# Editing a minibinder against a TehB-like domain

The starting design was a 63-residue minibinder set against a tellurite resistance methyltransferase TehB-like domain-containing protein from Betaproteobacteria. Nothing was measured in a lab: every structure and outcome here was computed.

Target sequence: MVMLGSSSGAFNACVQQTVRLVQPNSIMELGCGQGKFGELLRQTGSAANLTGVQKIFSGNDIALLEGKGYRQIIDRDILDFYREGFDENYDLIVALDVIEHFLLSDVMSIIHFSLYRANYLLLVWPSAHPQSASNNAFDRHRASFDLKEVSDRFDVVFYSQTGFAQMHYMHRYHIVLIRGFMNPNVLPPFIA

Starting binder sequence: MKTLRFDTLEEAIEYFDEIDPDEVIATVFFFDDGDITLSIPDDEEEIKEAYKDFFKKRLERKR

The binder's second strand paired with a target strand through backbone hydrogen bonds to the target's Val157, Tyr159 and Gln161. On one side, its first helix covered the target's Leu147, Lys148 and Ser151, and the following loop reached the target's Arg172. On the other, its second and third helices lay along the target helix running from Ala10 to Leu21.

## Trial 1: Phe29Asn and Glu44Gln

The binder's Phe29 rested against the target's Leu147 and Tyr159, while its Glu44 grazed the target's Gly9 and Ala10. The predicted outcome for engagement of the target was a large loss, and the edits were dropped. The variant could not be placed reliably. A small polar amide probably made a poor cover for that hydrophobic patch, though neither edit was tested alone.

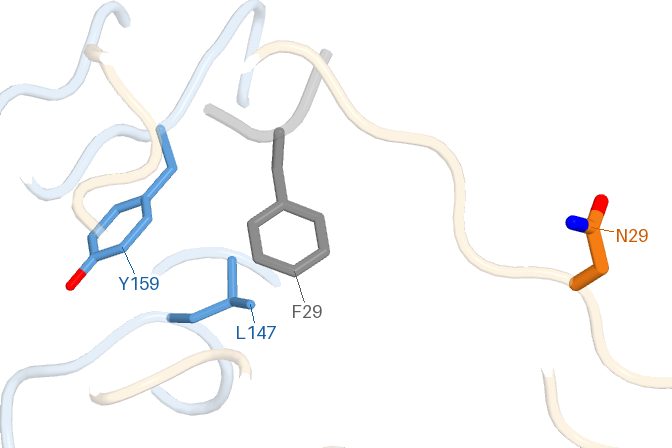
Phe29Asn near target Leu147 and Tyr159, with the variant laid onto the earlier pose; the old side chain is gray, the new one orange and target residues blue. In every panel, a dashed line is a polar contact in that particular model; the discussion ignores those that don't recur across predictions.

## Trial 2: Leu9Lys

Leu9, in the binder's first helix, leaned on the target's Ser151. According to the model, Leu9Lys likely diminished binding, and it was not kept. Lysine retained the contact and added a hydrogen bond to that serine's backbone, but the binder's Phe16 and Tyr51 lost touch with the target's Gln161 and Phe158, respectively. An edge hydrogen bond apparently could not repay the disturbed packing.

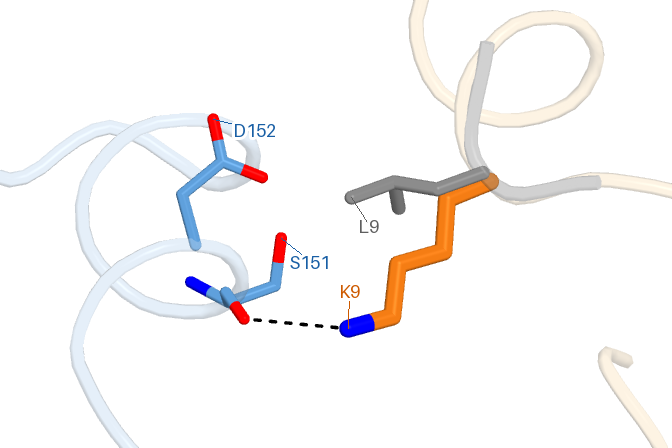
Leu9Lys beside target Ser151 and Asp152.

## Trial 3: Glu44Met

Glu44, in the binder's second helix, only brushed the target's Gly9 and Ala10. Introduced into the binder, Glu44Met left the predicted affinity about the same, so the starting design stayed. Methionine settled against both residues, and new contacts appeared elsewhere. This shallow spot perhaps offered too little burial to reward a hydrophobic side chain.

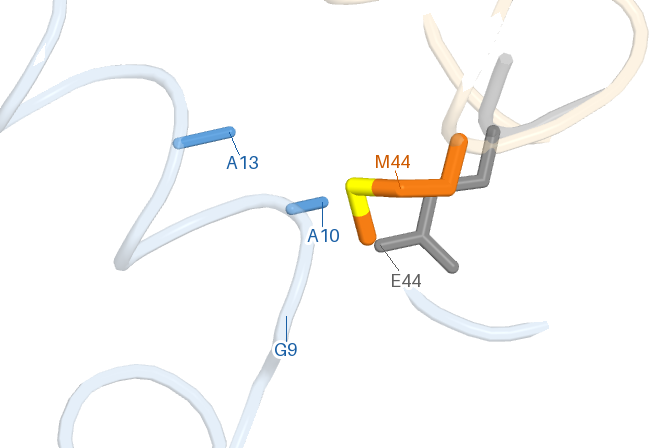
Glu44Met beside target Gly9, Ala10 and Ala13.

## Trial 4: Pro21Gly and Lys62Leu

The binder's loop residue Pro21 lay against the target's Arg172 and hydrogen-bonded to it through the backbone; its Lys62 skimmed the target's Leu21. Carrying both edits, the binder formed a far weaker predicted interaction than the best design so far, which stood. The pose moved, and Gly21 merely grazed the target's Ala165, while Leu62 made only faint contacts. Glycine may have loosened a loop that proline held in shape, but the edits were not separated.

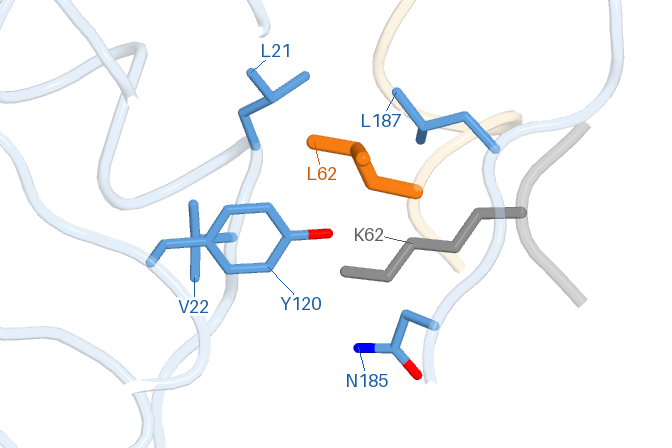
Lys62Leu with target Leu21, Val22, Tyr120, Asn185 and Leu187.

## Trial 5: Phe31Trp and Phe55Leu

The binder's Phe31 sat among the target's Leu147, Val156 and Val157, and its Phe55 covered the target's Gln17, Thr18, Leu21 and Phe158. Together the edits probably impaired binding severely, and both were discarded. No dependable placement emerged. Tryptophan may have crowded one site, or leucine may have underfilled the other.

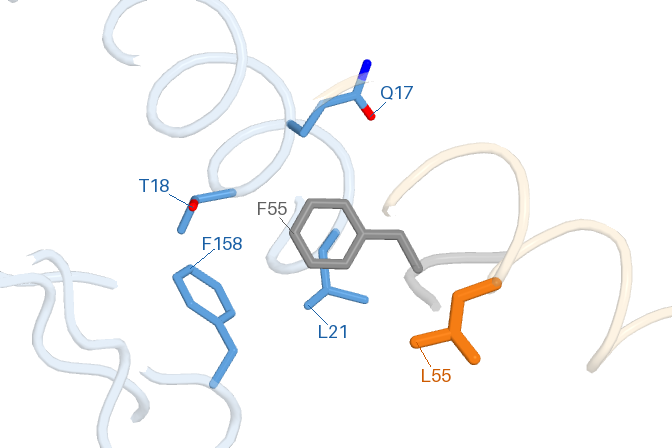
Phe55Leu near target Gln17, Thr18, Leu21 and Phe158, with the variant laid onto the earlier pose.

## Trial 6: Phe29Leu and Ile47Met

The binder's Phe29 lay over the target's Leu147 and Tyr159, and its Ile47 met the target's Ala10. Predicted binding went down against the best design so far, so neither edit stayed. Met47 still reached the alanine. Leu29 kept its backbone bond to the target's Tyr159 but no longer packed against it, and the binder's Phe31 lost the target's Leu147. With trial 1, this suggested a preference for a broad ring at position 29, though both trials included a second edit.

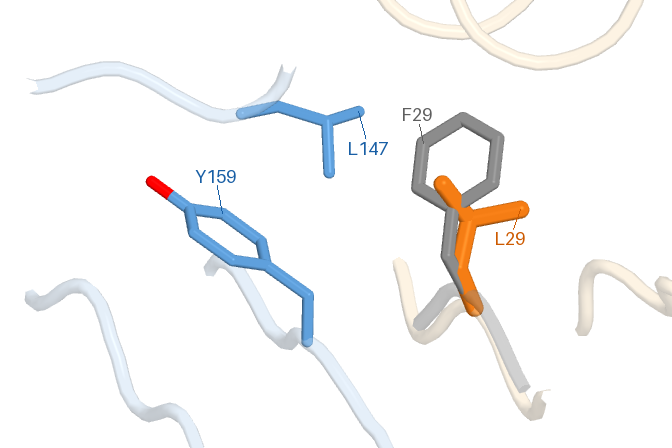
Phe29Leu beside target Leu147 and Tyr159.

## Trial 7: Phe30Trp and Leu59Arg

Phe30, on the binder's pairing strand, touched the target's Phe158, and Leu59, in its third helix, touched the target's Leu21. The computed outcome for target engagement was an improvement, and this variant became the best design so far. Trp30 spanned the target's Val157 and Phe158, whereas Arg59 had no lasting partner. The wider indole plausibly covered more hydrophobic surface, but the gain belonged to the pair.

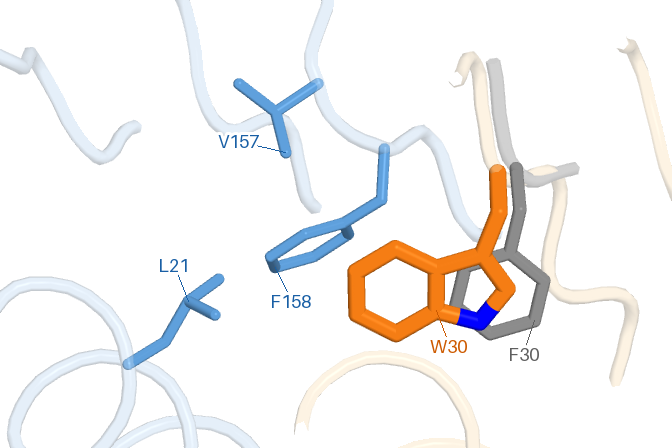
Phe30Trp beside target Leu21, Val157 and Phe158.

## Trial 8: Val24Thr and Asp32Glu

The binder's Val24 made a backbone hydrogen bond to the target's Arg172, and its Asp32 had no stable contact. In the model, these edits likely diminished binding, and they were set aside. Thr24 kept the bond and Glu32 formed a salt bridge with the target's Arg179, while the binder's Tyr51 gained a hydrogen bond to the target's Thr162 but left Phe158. Salt bridges exposed to water often add little, so the lost aromatic packing may have mattered more.

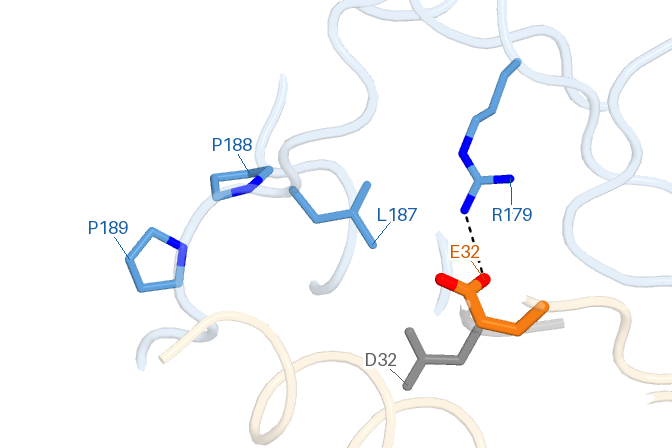
Asp32Glu with target Arg179, Leu187, Pro188 and Pro189.

## Trial 9: Phe54Val

The binder's loop residue Phe54 had originally touched the target's Val157, but no longer held a consistent contact. Phe54Val gave an improved predicted affinity and was carried forward. Valine had no regular partner either, but the binder's Asp53 replaced its Phe55 against the target's Leu21. The benefit was probably indirect, with a smaller side chain letting the loop settle differently.

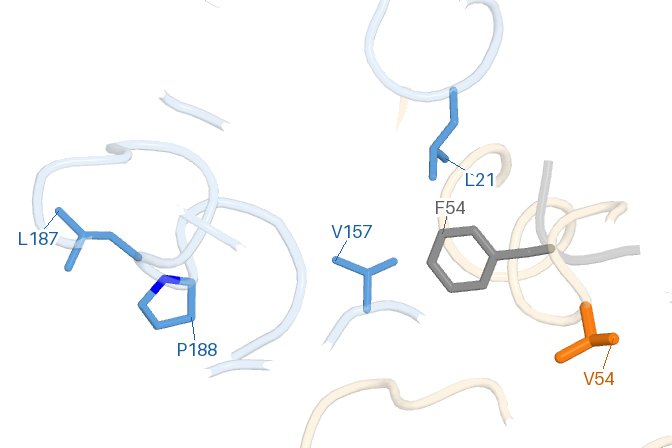
Phe54Val with target Leu21, Val157, Leu187 and Pro188.

## Trial 10: Arg58Tyr

Arg58, in the binder's third helix, had no persistent contact with the target. Carrying Arg58Tyr, the binder formed a weaker modelled interaction than the best design so far, and arginine stayed. Tyrosine reached the target's Val157, Arg179 and Leu187, but the pose shifted and the binder's Asp53 left the target's Leu21. Accommodating the ring seemingly cost more than its contacts returned.

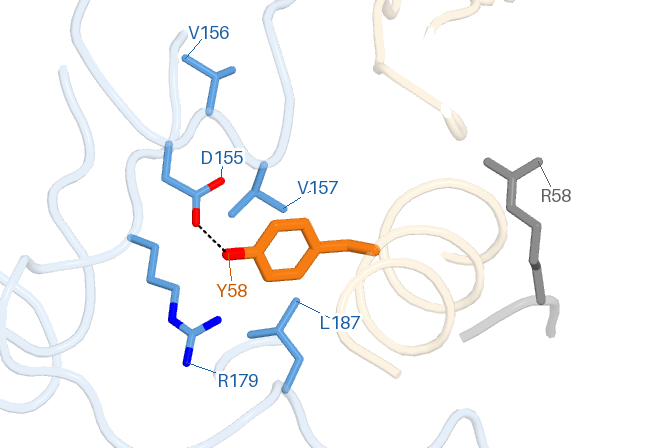
Arg58Tyr near target Asp155, Val156, Val157, Arg179 and Leu187, with the old binder laid onto the new pose.

## Trial 11: Glu44Gln and Tyr51Trp

The binder's Glu44 now hydrogen-bonded to the backbone of the target's Ala10. Its Tyr51 nestled against the target's Cys14, Phe158 and Ser160, with hydrogen bonds to Ser160 and Thr162. The edits probably impaired binding greatly and were not retained. The binder shifted, Gln44 lost its hold, and Trp51 moved to the target's Gly163 and Phe164. Tryptophan is bulkier and lacks tyrosine's hydroxyl, a plausible cause, though Gln44 may have contributed.

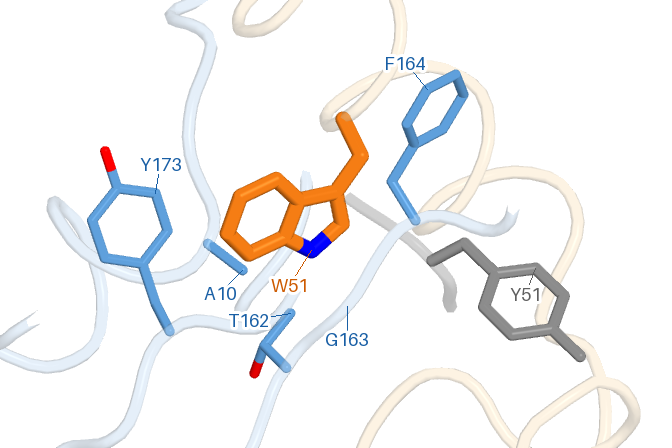
Tyr51Trp near target Ala10, Thr162, Gly163, Phe164 and Tyr173, with the old binder laid onto the new pose.

## Trial 12: Tyr51Trp and Arg58Tyr

The binder's Tyr51 both packed and hydrogen-bonded around the target's Ser160, while its Arg58 was unengaged. Computed binding fell far below the best design so far, which was unchanged. Trp51 stayed in the pocket and also reached the target's Gln17 and Ile175, but made neither hydrogen bond; Tyr58 met the target's Leu21 and Leu187. Arg58Tyr alone had cost less, suggesting that tryptophan added harm, perhaps through the missing hydroxyl.

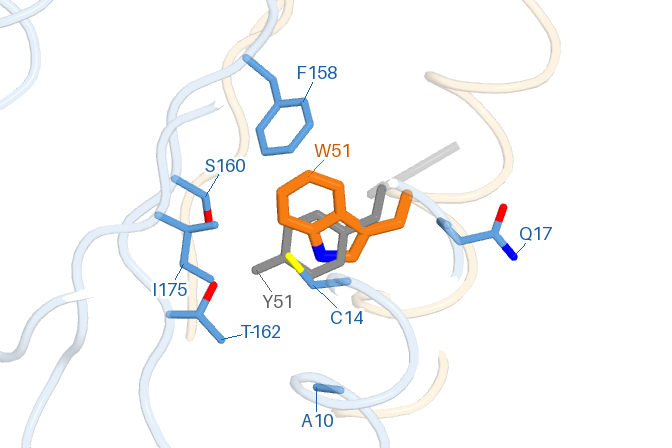
Tyr51Trp among target Ala10, Cys14, Gln17, Phe158, Ser160, Thr162 and Ile175.

## Trial 13: Phe16Ala and Pro21Leu

Phe16, in the binder's first helix, contacted the target's Asp146, Leu147, Tyr159 and Gln161, and the binder's Pro21 held the target's Arg172. The predicted result for engagement was a large loss, and the pair was dropped. Neither new residue kept a firm contact. Alanine was presumably too short to replace the ring, but its share of the loss was unclear.

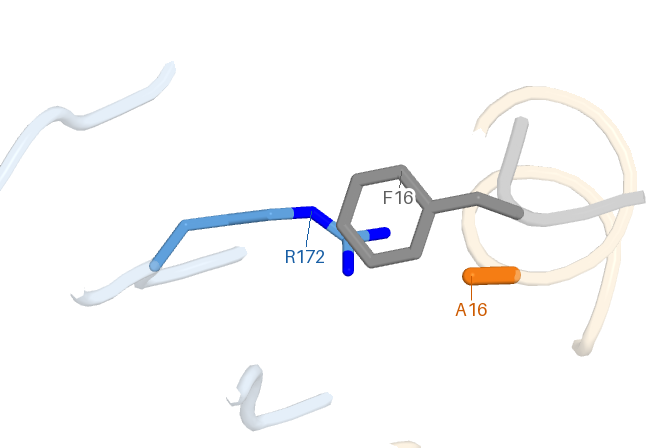
Phe16Ala with target Arg172, the old binder laid onto the new pose.

## Trial 14: Pro21Leu

Here only the binder's Pro21, which lay against and hydrogen-bonded to the target's Arg172, was changed. By the model's account, Pro21Leu likely diminished binding sharply, so proline remained. Leucine kept both interactions, yet the binder's Val28 and Asp53 lost the target's Ser160 and Leu21, respectively. Since variants with glycine or leucine here all fared poorly, proline's backbone constraint probably mattered. This edit alone could also account for the previous trial's loss.

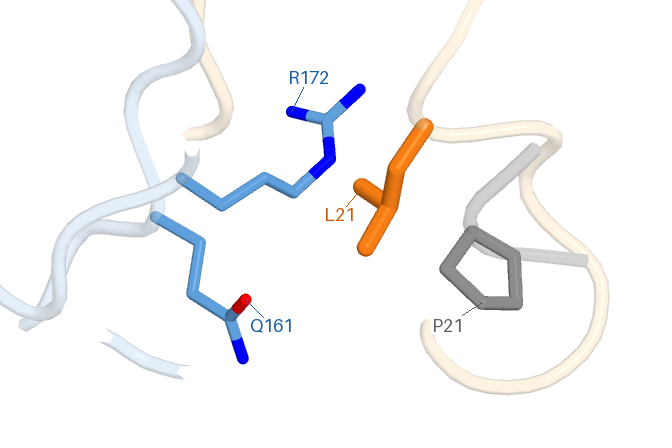
Pro21Leu beside target Gln161 and Arg172.

## Trial 15: Arg59Asn

The binder's Arg59 made only glancing contact with the target's Leu21. Arg59Asn gave a badly compromised predicted affinity and was not adopted. Asparagine touched the target's Phe190 and hydrogen-bonded to its backbone, while the binder's Phe55 replaced Asp53 against the target's Leu21. These contacts did not explain so large a drop. Asparagine favors helices less than arginine or leucine, so it may have unsettled the third helix.

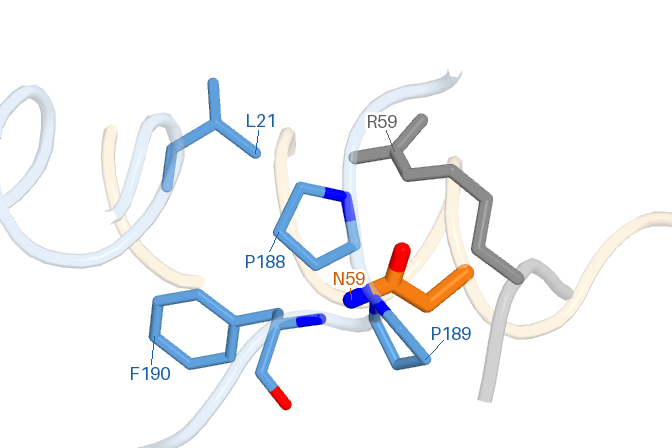
Arg59Asn with target Leu21, Pro188, Pro189 and Phe190.

## Trial 16: Trp30Tyr

The binder's Trp30 by now bridged the target's Leu21, Val157 and Phe158. Carrying Trp30Tyr, the binder formed a much weaker computed interaction than the best design so far, and tryptophan was retained. Tyrosine reached only the target's Phe158, the pose moved, and the binder's Thr27 lost its backbone bond to the target's Ser160. Like the original phenylalanine, tyrosine covered less of the patch, and its hydroxyl may have suited these nonpolar neighbors poorly.

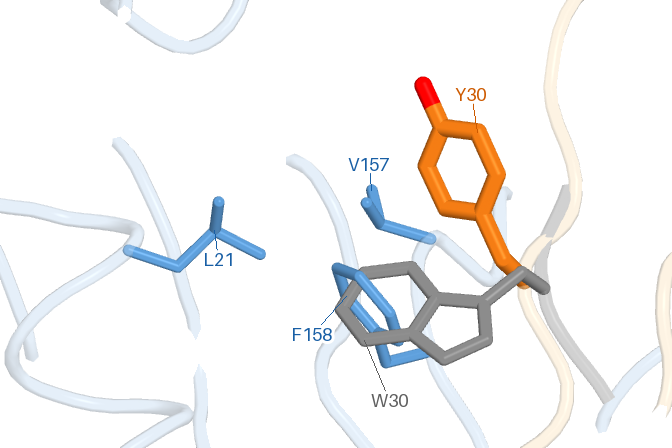
Trp30Tyr beside target Leu21, Val157 and Phe158.

## Trial 17: Ile13Leu

Ile13, in the binder's first helix, pressed against the target's Leu147 and Lys148. Ile13Leu probably impaired binding substantially and was discarded. Leucine touched the same residues, but the binder shifted and its Asp53 lost the target's Leu21. The local contacts offered no explanation; isoleucine's branching close to the backbone may have helped seat the helix.

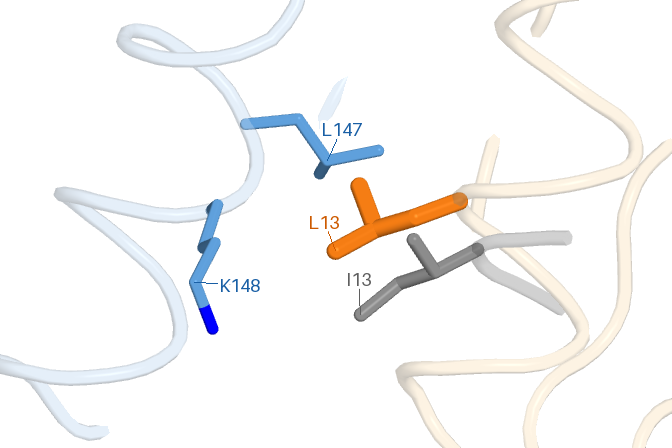
Ile13Leu beside target Leu147 and Lys148.

## The final design and what the target favors

The best design overall came from trial 9 and carried Phe30Trp, Phe54Val and Leu59Arg. Its interface was modelled with confidence, and its predicted binding was far better than that of the start.

Final binder sequence: MKTLRFDTLEEAIEYFDEIDPDEVIATVFWFDDGDITLSIPDDEEEIKEAYKDVFKKRRERKR

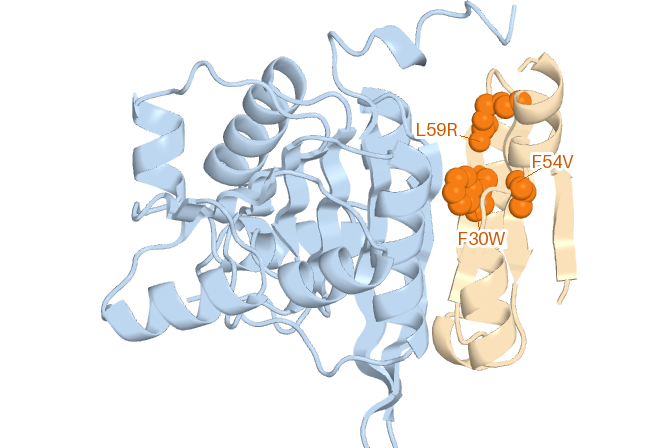
The whole final complex, with the target pale blue, the binder pale orange and side chains that differ from the start as orange spheres.

The predictions favored a binder strand paired with the target's Val157 to Gln161 and hydrophobic packing on both faces. On one face, the binder's Phe16, Phe29 and Phe31 surrounded the target's Leu147, although edits to these rings were only tested in pairs. Isoleucine was preferred at binder position 13 and leucine at 9. On the other face, position 30 favored tryptophan, wide enough to span the target's Leu21, Val157 and Phe158. Position 51 appeared to need tyrosine, combining a ring with hydrogen bonds to the target's Ser160 and Thr162.

Around that core, the predictions favored proline at binder position 21, the smaller valine at 54, and arginine over tyrosine at 58 and over asparagine at 59. They argued against shrinking the central aromatics, assuming that similar side chains were interchangeable, or adding edge contacts at the expense of the existing fit.